# Nanobody mutations at the surface of a BON domain-containing protein

The target is a BON domain-containing protein from the Terrabacteria group.

Target sequence: MPLEDKQTRRLVEREVAKHPIDSSLMTVAVINGVAYLGGRAGPLRGALGRGVDVKRELGLIAEAVSQLRGIQDVVNDVQLGL

Starting nanobody sequence: QVQLVESGGGLVQAGGSLRLSCAASGFISSAFLLAWYRQAPGKEREWVAAITVGDGRTKYADSVKGRFTISRDNAKNTVYLQMNSLKPEDTAVYYCYVFLGEQYWGQGTQVTVSA

Folding the sequences together gives this model.
């Protein structure tokens, strides 16, 4: 396994992108089967962000990421607000 | 630019303790993940411990769990590795590591554990 697992990181990033939040300031690292989610996330602008609870979405993201091949654990260190 | 300087290495007898420090300069407050790696002669560099910048969540390699503790001091921009119950197998150059979307490495500090 490389020092940072770039292939699995891409799968995690793709999963994050499926969710209706502004993840442009999030950072992802995968080391030894652990996905670390960091940085900042906030609501999408306009109608796309209406009614979306970013904290709840981050929980759903962490659960979804935990199901990806190669992920043994998820550490959610994402801070709210852009 | 992030610059990382390790210190605290040295020669110690098995069962002893050392505390490594990594002083960071530059934009460490935007760092996402801090870690220690080590490399013994003739071996590949291996991960030892990690700590997140936000909530301070920690993870350890199985070989050091229960003996090593990673911590950080936000005010001093410093990450630490407390190493207890040292074994000859812990002999290695220890490297500080910062992940900010890119990887940044320190120069390393030698730890030698004699039987």
């Amino acid at each position: 396994m490389p020092l940072e697992d770039k292939q699995t990181r891409r799968l995690v990033e793709r999963e994050v992108a499926k969710h209706p939040i502004d993840s442009s300031l999030m950072t992802v690292a995968v080391i030894n089967g652990v996905a670390y989610l960091g940085g900042r996330a906030g609501p999408l602008r306009g109608a796309l962000g209406r009614g979306v609870d970013v904290k709840r979405e981050l929980g759903l993201i962490a659960e979804a990421v935990s199901q990806l091949r190669g992920i043994q654990d998820v550490v959610n260190d994402v801070q709210l607000g852009l | 630019q992030v610059q990382l300087v390790e210190s605290g290495g040295g020669l110690v007898q098995a069962g002893g303790s050392l505390r490594l420090s990594c002083a960071a300069s530059g934009f460490i407050s935007s760092a996402f993940l801090l870690a220690w790696y080590r490399q013994a002669p003739g071996k590949e560099r291996e991960w030892v411990a990690a700590i997140t910048v936000g909530d301070g969540r920690t993870k350890y390699a199985d070989s050091v769990k229960g003996r090593f503790t990673i911590s950080r001091d936000n005010a001093k921009n410093t990450v630490y590795l407390q190493m207890n119950s040292l074994k000859p197998e812990d002999t290695a150059v220890y490297y500080c590591y910062v992940f900010l979307g890119e990887q940044y490495w320190g120069q390393g500090t030698q730890v030698t554990v004699s039987a």

All structures and binding outcomes here are computed predictions, with no experimental measurements behind them.

## Design 1: L33P, G54S, T58K

In the starting binder, CDR1 residue L33 rests against target I31 and Y36. In CDR2, the G54 backbone hydrogen-bonds to target D77, while T58 has no stable contact. Predicted affinity is much lower, and the starting sequence remains the current lead. No reliable complex emerges. Proline may distort the backbone at a contact site, but its effect cannot be separated from the other mutations.

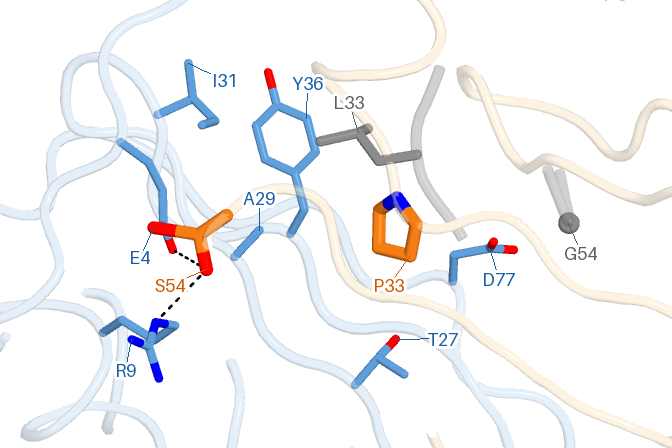
L33P and G54S near target I31, Y36 and D77, with old side chains in gray, new ones in orange and target residues in blue. These views use one predicted model apiece and draw its polar contacts as dashes; the description keeps to bonds found in a majority of the models.

## Design 2: L33V, D55S

Binder L33 touches target I31 and Y36, and CDR2 residue D55 makes a backbone hydrogen bond to target D77 while bringing two negative charges together. The pair of mutations is predicted to boost binding, and this design becomes the current lead.

V33 keeps both contacts, and S55 hydrogen-bonds to D77. The binder shifts, bringing its A35 against target I31 and drawing its F32 away from target V28, A29 and Y36. Relief of charge repulsion is a plausible reason for the gain, although the smaller valine may contribute.

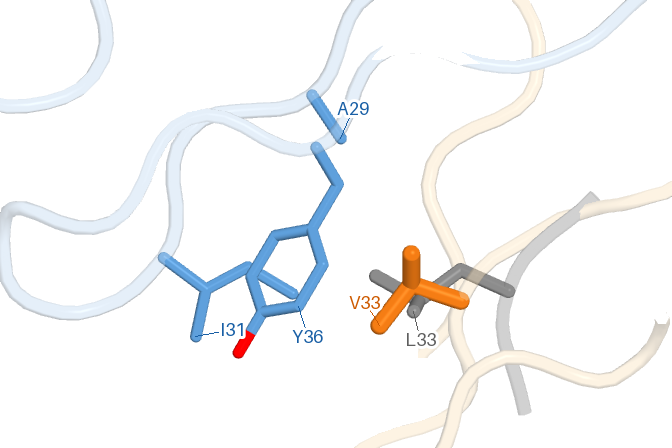
L33V beside target A29, I31 and Y36.

## Design 3: A31Q, A35Y, S55M

In CDR1, binder A31 grazes target T27 and binder A35 lies against target I31; S55 supplies the hydrogen bond to target D77. The combination is computed to be strongly unfavorable. It yields no dependable binding geometry, possibly because tyrosine overfills the space occupied by alanine and methionine lacks the serine hydroxyl.

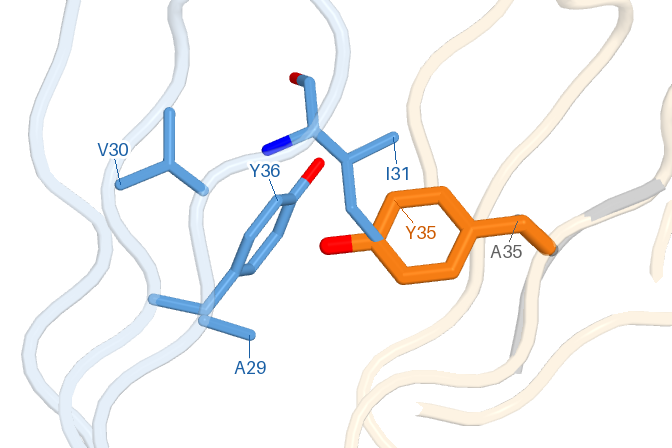
A35Y overlaid on the current lead's pose, near target A29, I31 and Y36.

## Design 4: V33L, S55D, F99L

Two reversions affect binder V33, which touches target I31 and Y36, and S55, which bonds to target D77. The third mutation replaces CDR3 residue F99, which lies against target R9. Predicted binding is sharply reduced, and the binder cannot be placed with confidence. This sequence differs from the start only by F99L, suggesting that the aromatic ring matters, at least in that background.

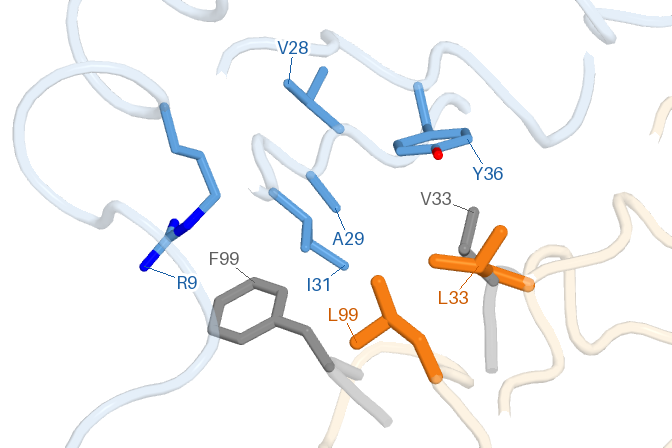
V33L and F99L with target R9, A29, I31 and Y36.

## Design 5: A35M, Y97L

Binder A35 and CDR3 residue Y97 both contact target I31. Replacing them is predicted to diminish binding greatly. The model gives no trustworthy new contacts. Lengthening one side chain while removing the ring of the other may spoil their shared fit around I31.

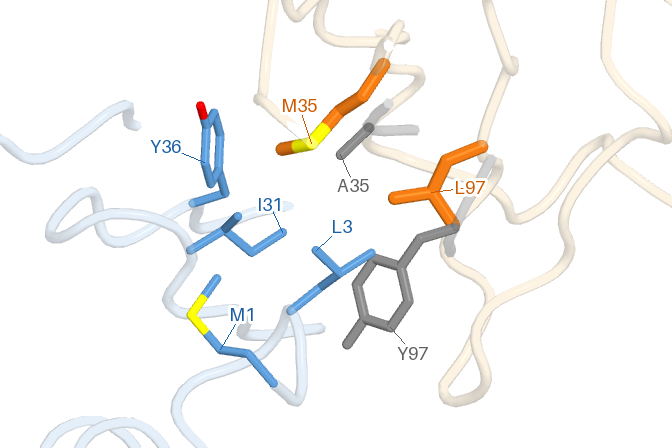
A35M and Y97L near target M1, L3, I31 and Y36.

## Design 6: V33L, K59R

Binder V33 sits against target I31 and Y36, and CDR2 residue K59 forms a salt bridge with target D73. The design is predicted to bind far more weakly, with no well-defined complex. Both mutations preserve chemical character but add bulk, so limited room at one or both sites is a possible explanation.

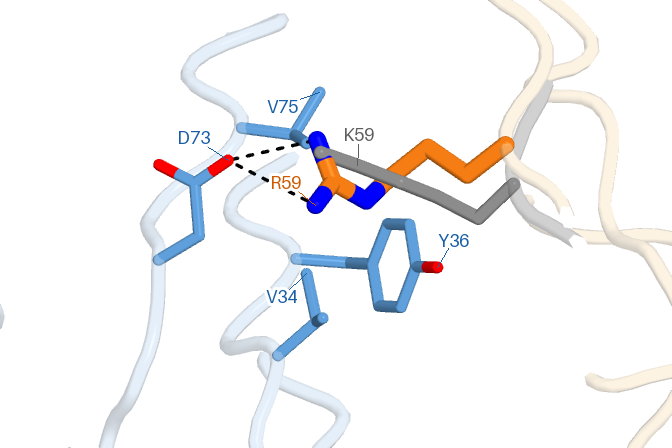
K59R beside target V34, Y36, D73 and V75.

## Design 7: I28L, S55D

Binder I28, in CDR1, has no persistent target contact, whereas S55 hydrogen-bonds to target D77. Predicted affinity is lower than for design 2. D55 again puts a negative charge near D77, and binder T52 loses its hydrogen bond to that residue, although the G54 backbone gains one. Repulsion is the likelier cause, but an indirect effect of I28L is not excluded.

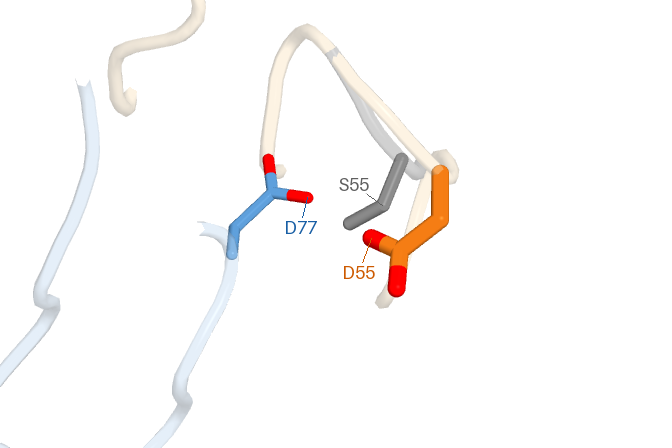
S55D next to target D77.

## Design 8: S55D, F99W

Binder S55 bonds to target D77, and F99 leans on target R9. Together the mutations are computed to be unfavorable.

W99 reaches target E4, R9 and A29. D55 contacts D77, hydrogen-bonds to it through the backbone and also bonds to target Q79. The binder shifts, restoring F32 contacts with target V28, A29 and Y36 but separating A35 from target I31. The added contacts may fail to offset the repulsion between the two aspartates.

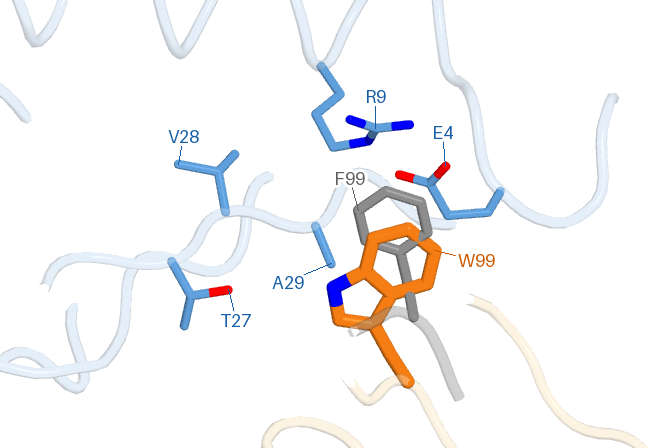
F99W among target E4, R9, T27 and A29.

## Design 9: S55F, R57S

Both mutations lie in CDR2, where S55 bonds to target D77 and R57 rests on target V75. Predicted binding is reduced.

F55 lies against D77 and makes a backbone hydrogen bond to it, but S57 hardly reaches V75. The pose shifts: binder F32 regains target V28, A29 and Y36, while A35 leaves target I31 and F99 leaves target R9. Losing the serine hydroxyl, the long arginine side chain or both may account for the result.

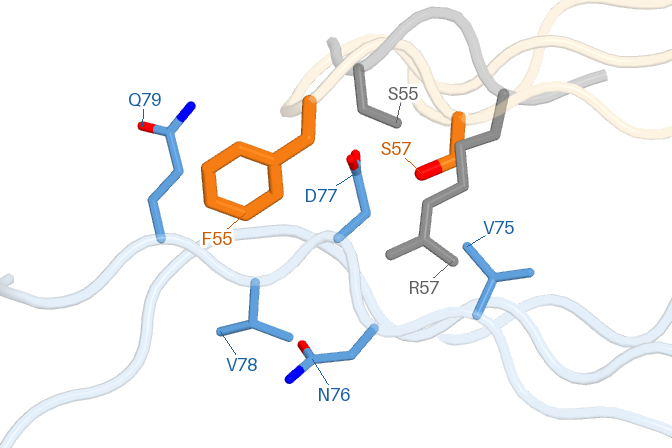
S55F and R57S along target V75, N76, D77 and Q79.

## Design 10: V33Y, F99D

Binder V33 contacts target I31 and Y36, and F99 contacts target R9. Predicted affinity is far lower, and no credible pose is found. Tyrosine may be too large for position 33. Aspartate could in principle pair with R9, but it removes an aromatic surface and could be costly to bury.

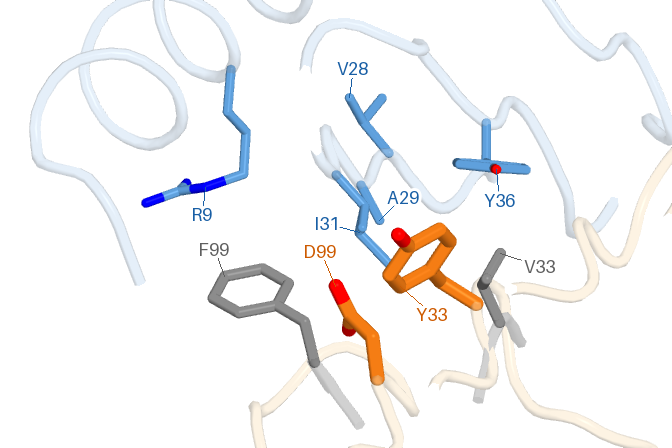
V33Y and F99D superimposed on the current lead's pose, with target R9, A29, I31 and Y36.

## Design 11: F32L, G54R

In design 2, neither CDR1 residue F32 nor CDR2 residue G54 holds a stable contact with the target. The new design is predicted to bind more tightly and takes over as the current lead.

L32 settles against target T27, V28, A29 and Y36. R54 forms a salt bridge with target D77, hydrogen-bonds to its backbone and lies against both D77 and target Q79. Binder A35 loses its packing with target I31, and T52 its bond to D77. Better nonpolar fit and complementary charge probably outweigh those losses, though neither mutation is tested alone.

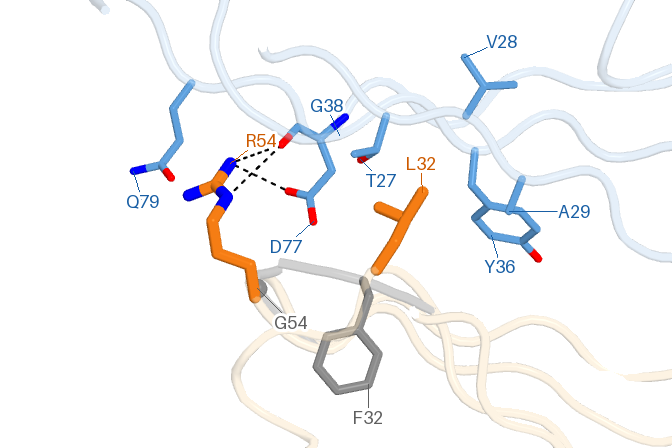
F32L and G54R with target T27, V28, A29, Y36, D77 and Q79.

## Design 12: L34A, V53I, Q103D

Binder L34 in CDR1 and V53 in CDR2 make no lasting target contacts, and CDR3 residue Q103 only brushes target M1. Predicted binding is improved, so all three mutations pass into the current lead.

D103 forms a salt bridge with R9 on a target helix, while A34 and I53 still lack stable contacts. Binder K59 also gains contact with target V34, and F99 with target V28. The new charge pair is the most direct explanation, but the other two mutations may help by adjusting the loops.

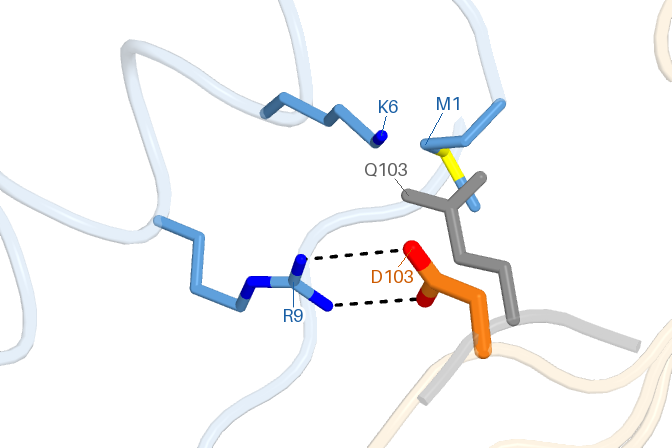
Q103D near target M1, K6 and R9.

## Design 13: L32F, S55D

These reversions affect binder L32, which covers target T27, V28, A29 and Y36, and S55, which bonds to target D77. They are predicted to diminish binding relative to design 12.

F32 exchanges V28 for target L37 and G38. D55 places like charge beside D77, and binder R54 loses its bond to the D77 backbone, although binder R57 gains a salt bridge with that aspartate. Repulsion is again a plausible cause, with the contribution of L32F unresolved.

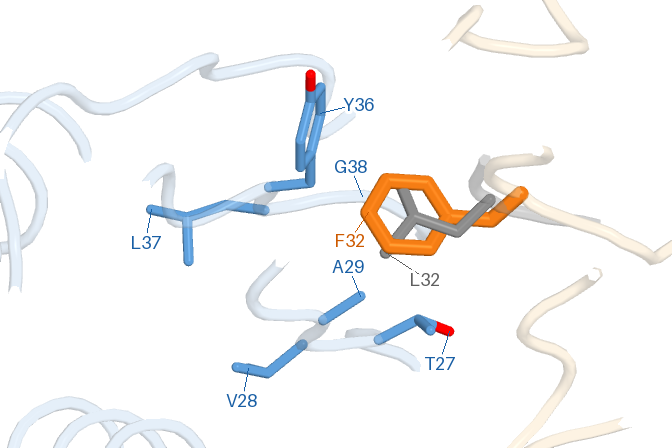
L32F against target T27, V28, A29, Y36, L37 and G38.

## Design 14: S55E, D103L

Binder S55 hydrogen-bonds to target D77, and D103 pairs with target R9. The mutations are computed to be highly unfavorable.

E55 presses its negative charge near D77, while L103 touches target P2 and E4 in place of the salt bridge. Binder W47 and Y97 lose contact with target I31, although framework residues Y37 and R45 reach target L3. Poorer charge matching at two sites probably contributes to the size of the loss.

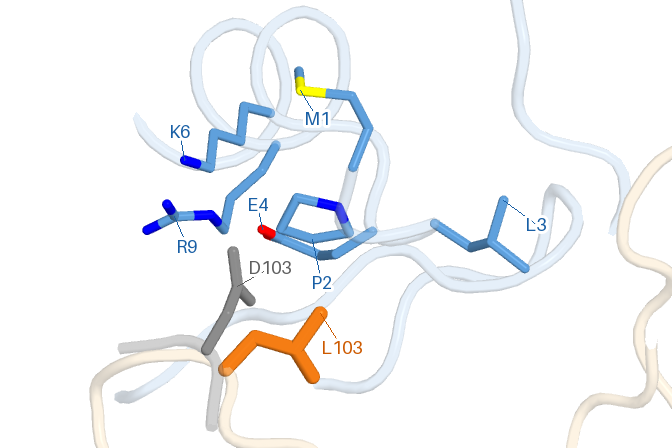
D103L near target P2, E4, K6 and R9.

## Design 15: A35D, D103N

Binder A35 now makes only marginal contact with target I31, and D103 holds the salt bridge to target R9. Predicted binding is greatly reduced, leaving no reliable interface to inspect. Aspartate at position 35 would put charge beside a hydrophobic residue, and neutral asparagine cannot keep the salt bridge. Either could be responsible.

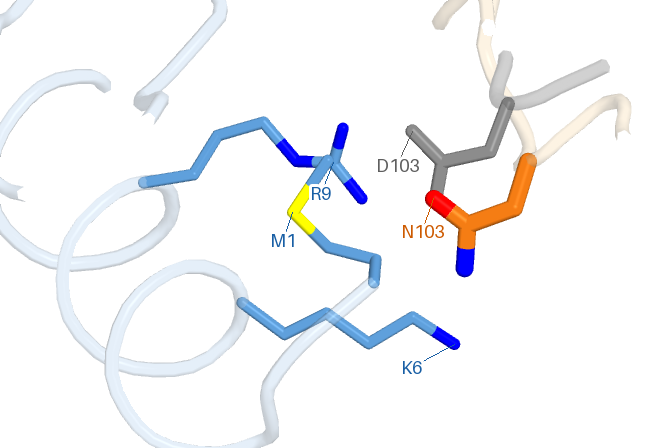
D103N placed on the current lead's pose, beside target M1, K6 and R9.

## Design 16: A50L, F99Y

CDR2 residue A50 lightly touches target I31 and Y36, and binder F99 lies against target R9, V28 and A29. The design is predicted to bind more weakly.

L50 packs against I31 and Y36, but binder V33 loses I31. Y99 contacts target M1, T27 and A29, and binder D103 switches its salt bridge from R9 to target K6. Binder Y97 and D103 also bond to the M1 backbone. With gains and losses so mixed, the contacts do not clearly explain the result.

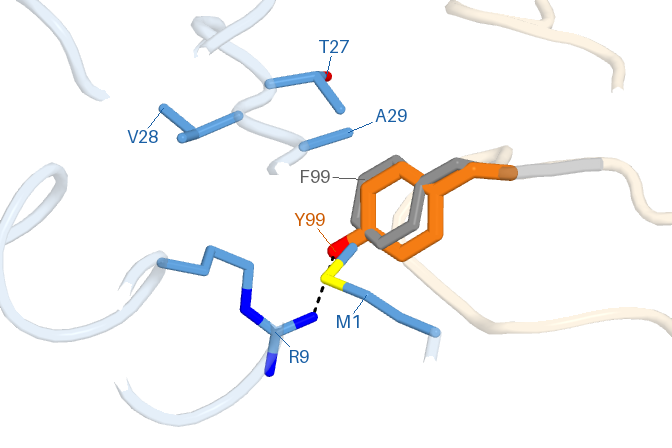
F99Y among target M1, R9, T27, V28 and A29.

## Design 17: L32A, Y97F, F99L

Binder L32 covers target T27, V28, A29 and Y36. In CDR3, Y97 touches target M1 and I31, and F99 touches target R9, V28 and A29. Predicted affinity is much lower.

A32 only skims target T27 and G38, F97 keeps just M1, and L99 keeps just A29. All three side chains are smaller, and their combined loss of packing likely underlies the decline.

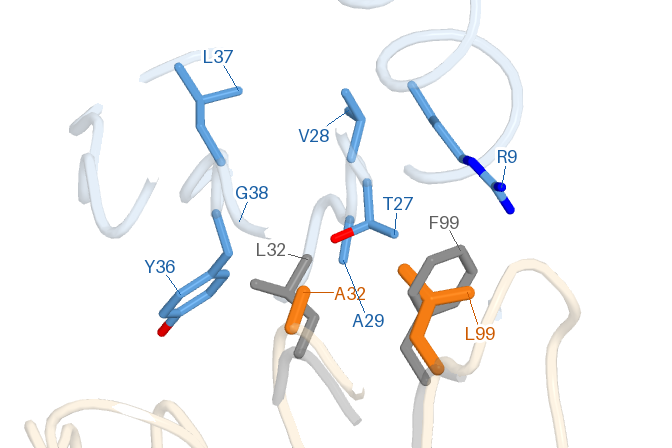
L32A and F99L with target R9, T27, V28, A29 and Y36.

## Design 18: V33N, Y97F

Binder V33 contacts target I31 and Y36, while Y97 contacts target M1 and I31. The pair is predicted to diminish binding severely, and the binder's position becomes uncertain. A polar amide may be poorly suited to this hydrophobic patch, although loss of the tyrosine hydroxyl could also matter.

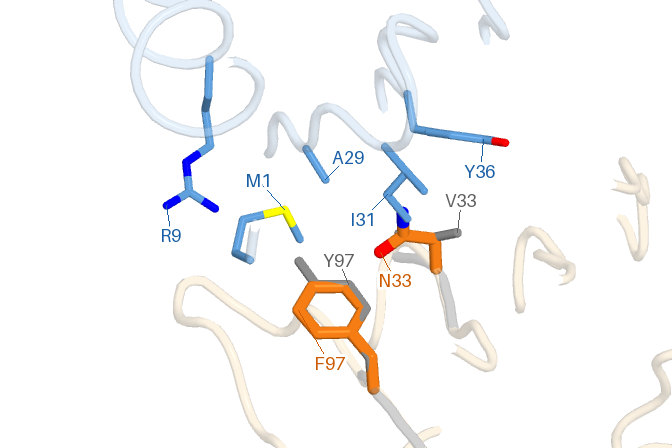
V33N and Y97F overlaid on the current lead's pose, near target M1, I31 and Y36.

## Final design and the preferences of the target

Design 12 is the best overall, with much higher predicted affinity than the start and a confidently modelled interface. It carries F32L, L33V, L34A, V53I, G54R, D55S and Q103D.

Final sequence: QVQLVESGGGLVQAGGSLRLSCAASGFISSALVAAWYRQAPGKEREWVAAITIRSGRTKYADSVKGRFTISRDNAKNTVYLQMNSLKPEDTAVYYCYVFLGEDYWGQGTQVTVSA

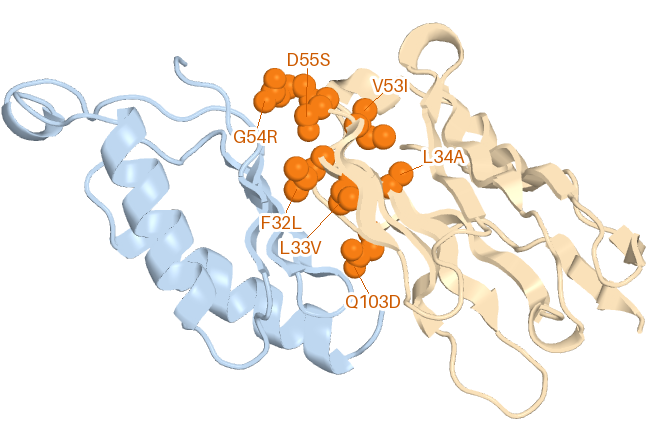
The final complex, with the target in pale blue, the binder in pale orange and side chains that differ from the start as orange spheres.

The predictions favor closely fitted nonpolar side chains over the target strands that carry T27, V28, A29, I31 and Y36. On the binder, this means leucine at 32, valine at 33 and the aromatic residues W47, Y97 and F99, with small alanines retained at 35 and 50.

Around this patch, they favor complementary charge. Binder R54 pairs with target D77, K59 with target D73, and D103 with target R9. The small, neutral S55 adds a hydrogen bond to D77, and the long side chain of binder R57 covers target V75.

The most consistent feature to avoid is an acidic residue at binder position 55, beside target D77. Predicted binding is also lower in designs with bulky, polar or proline residues at 33, larger residues at 35, alanine at 32, or any tested replacement of Y97, F99 or D103. Because each design changes several residues at once, these preferences are inferences from combinations. Overall, the predictions favor snug packing and matched charges over added bulk.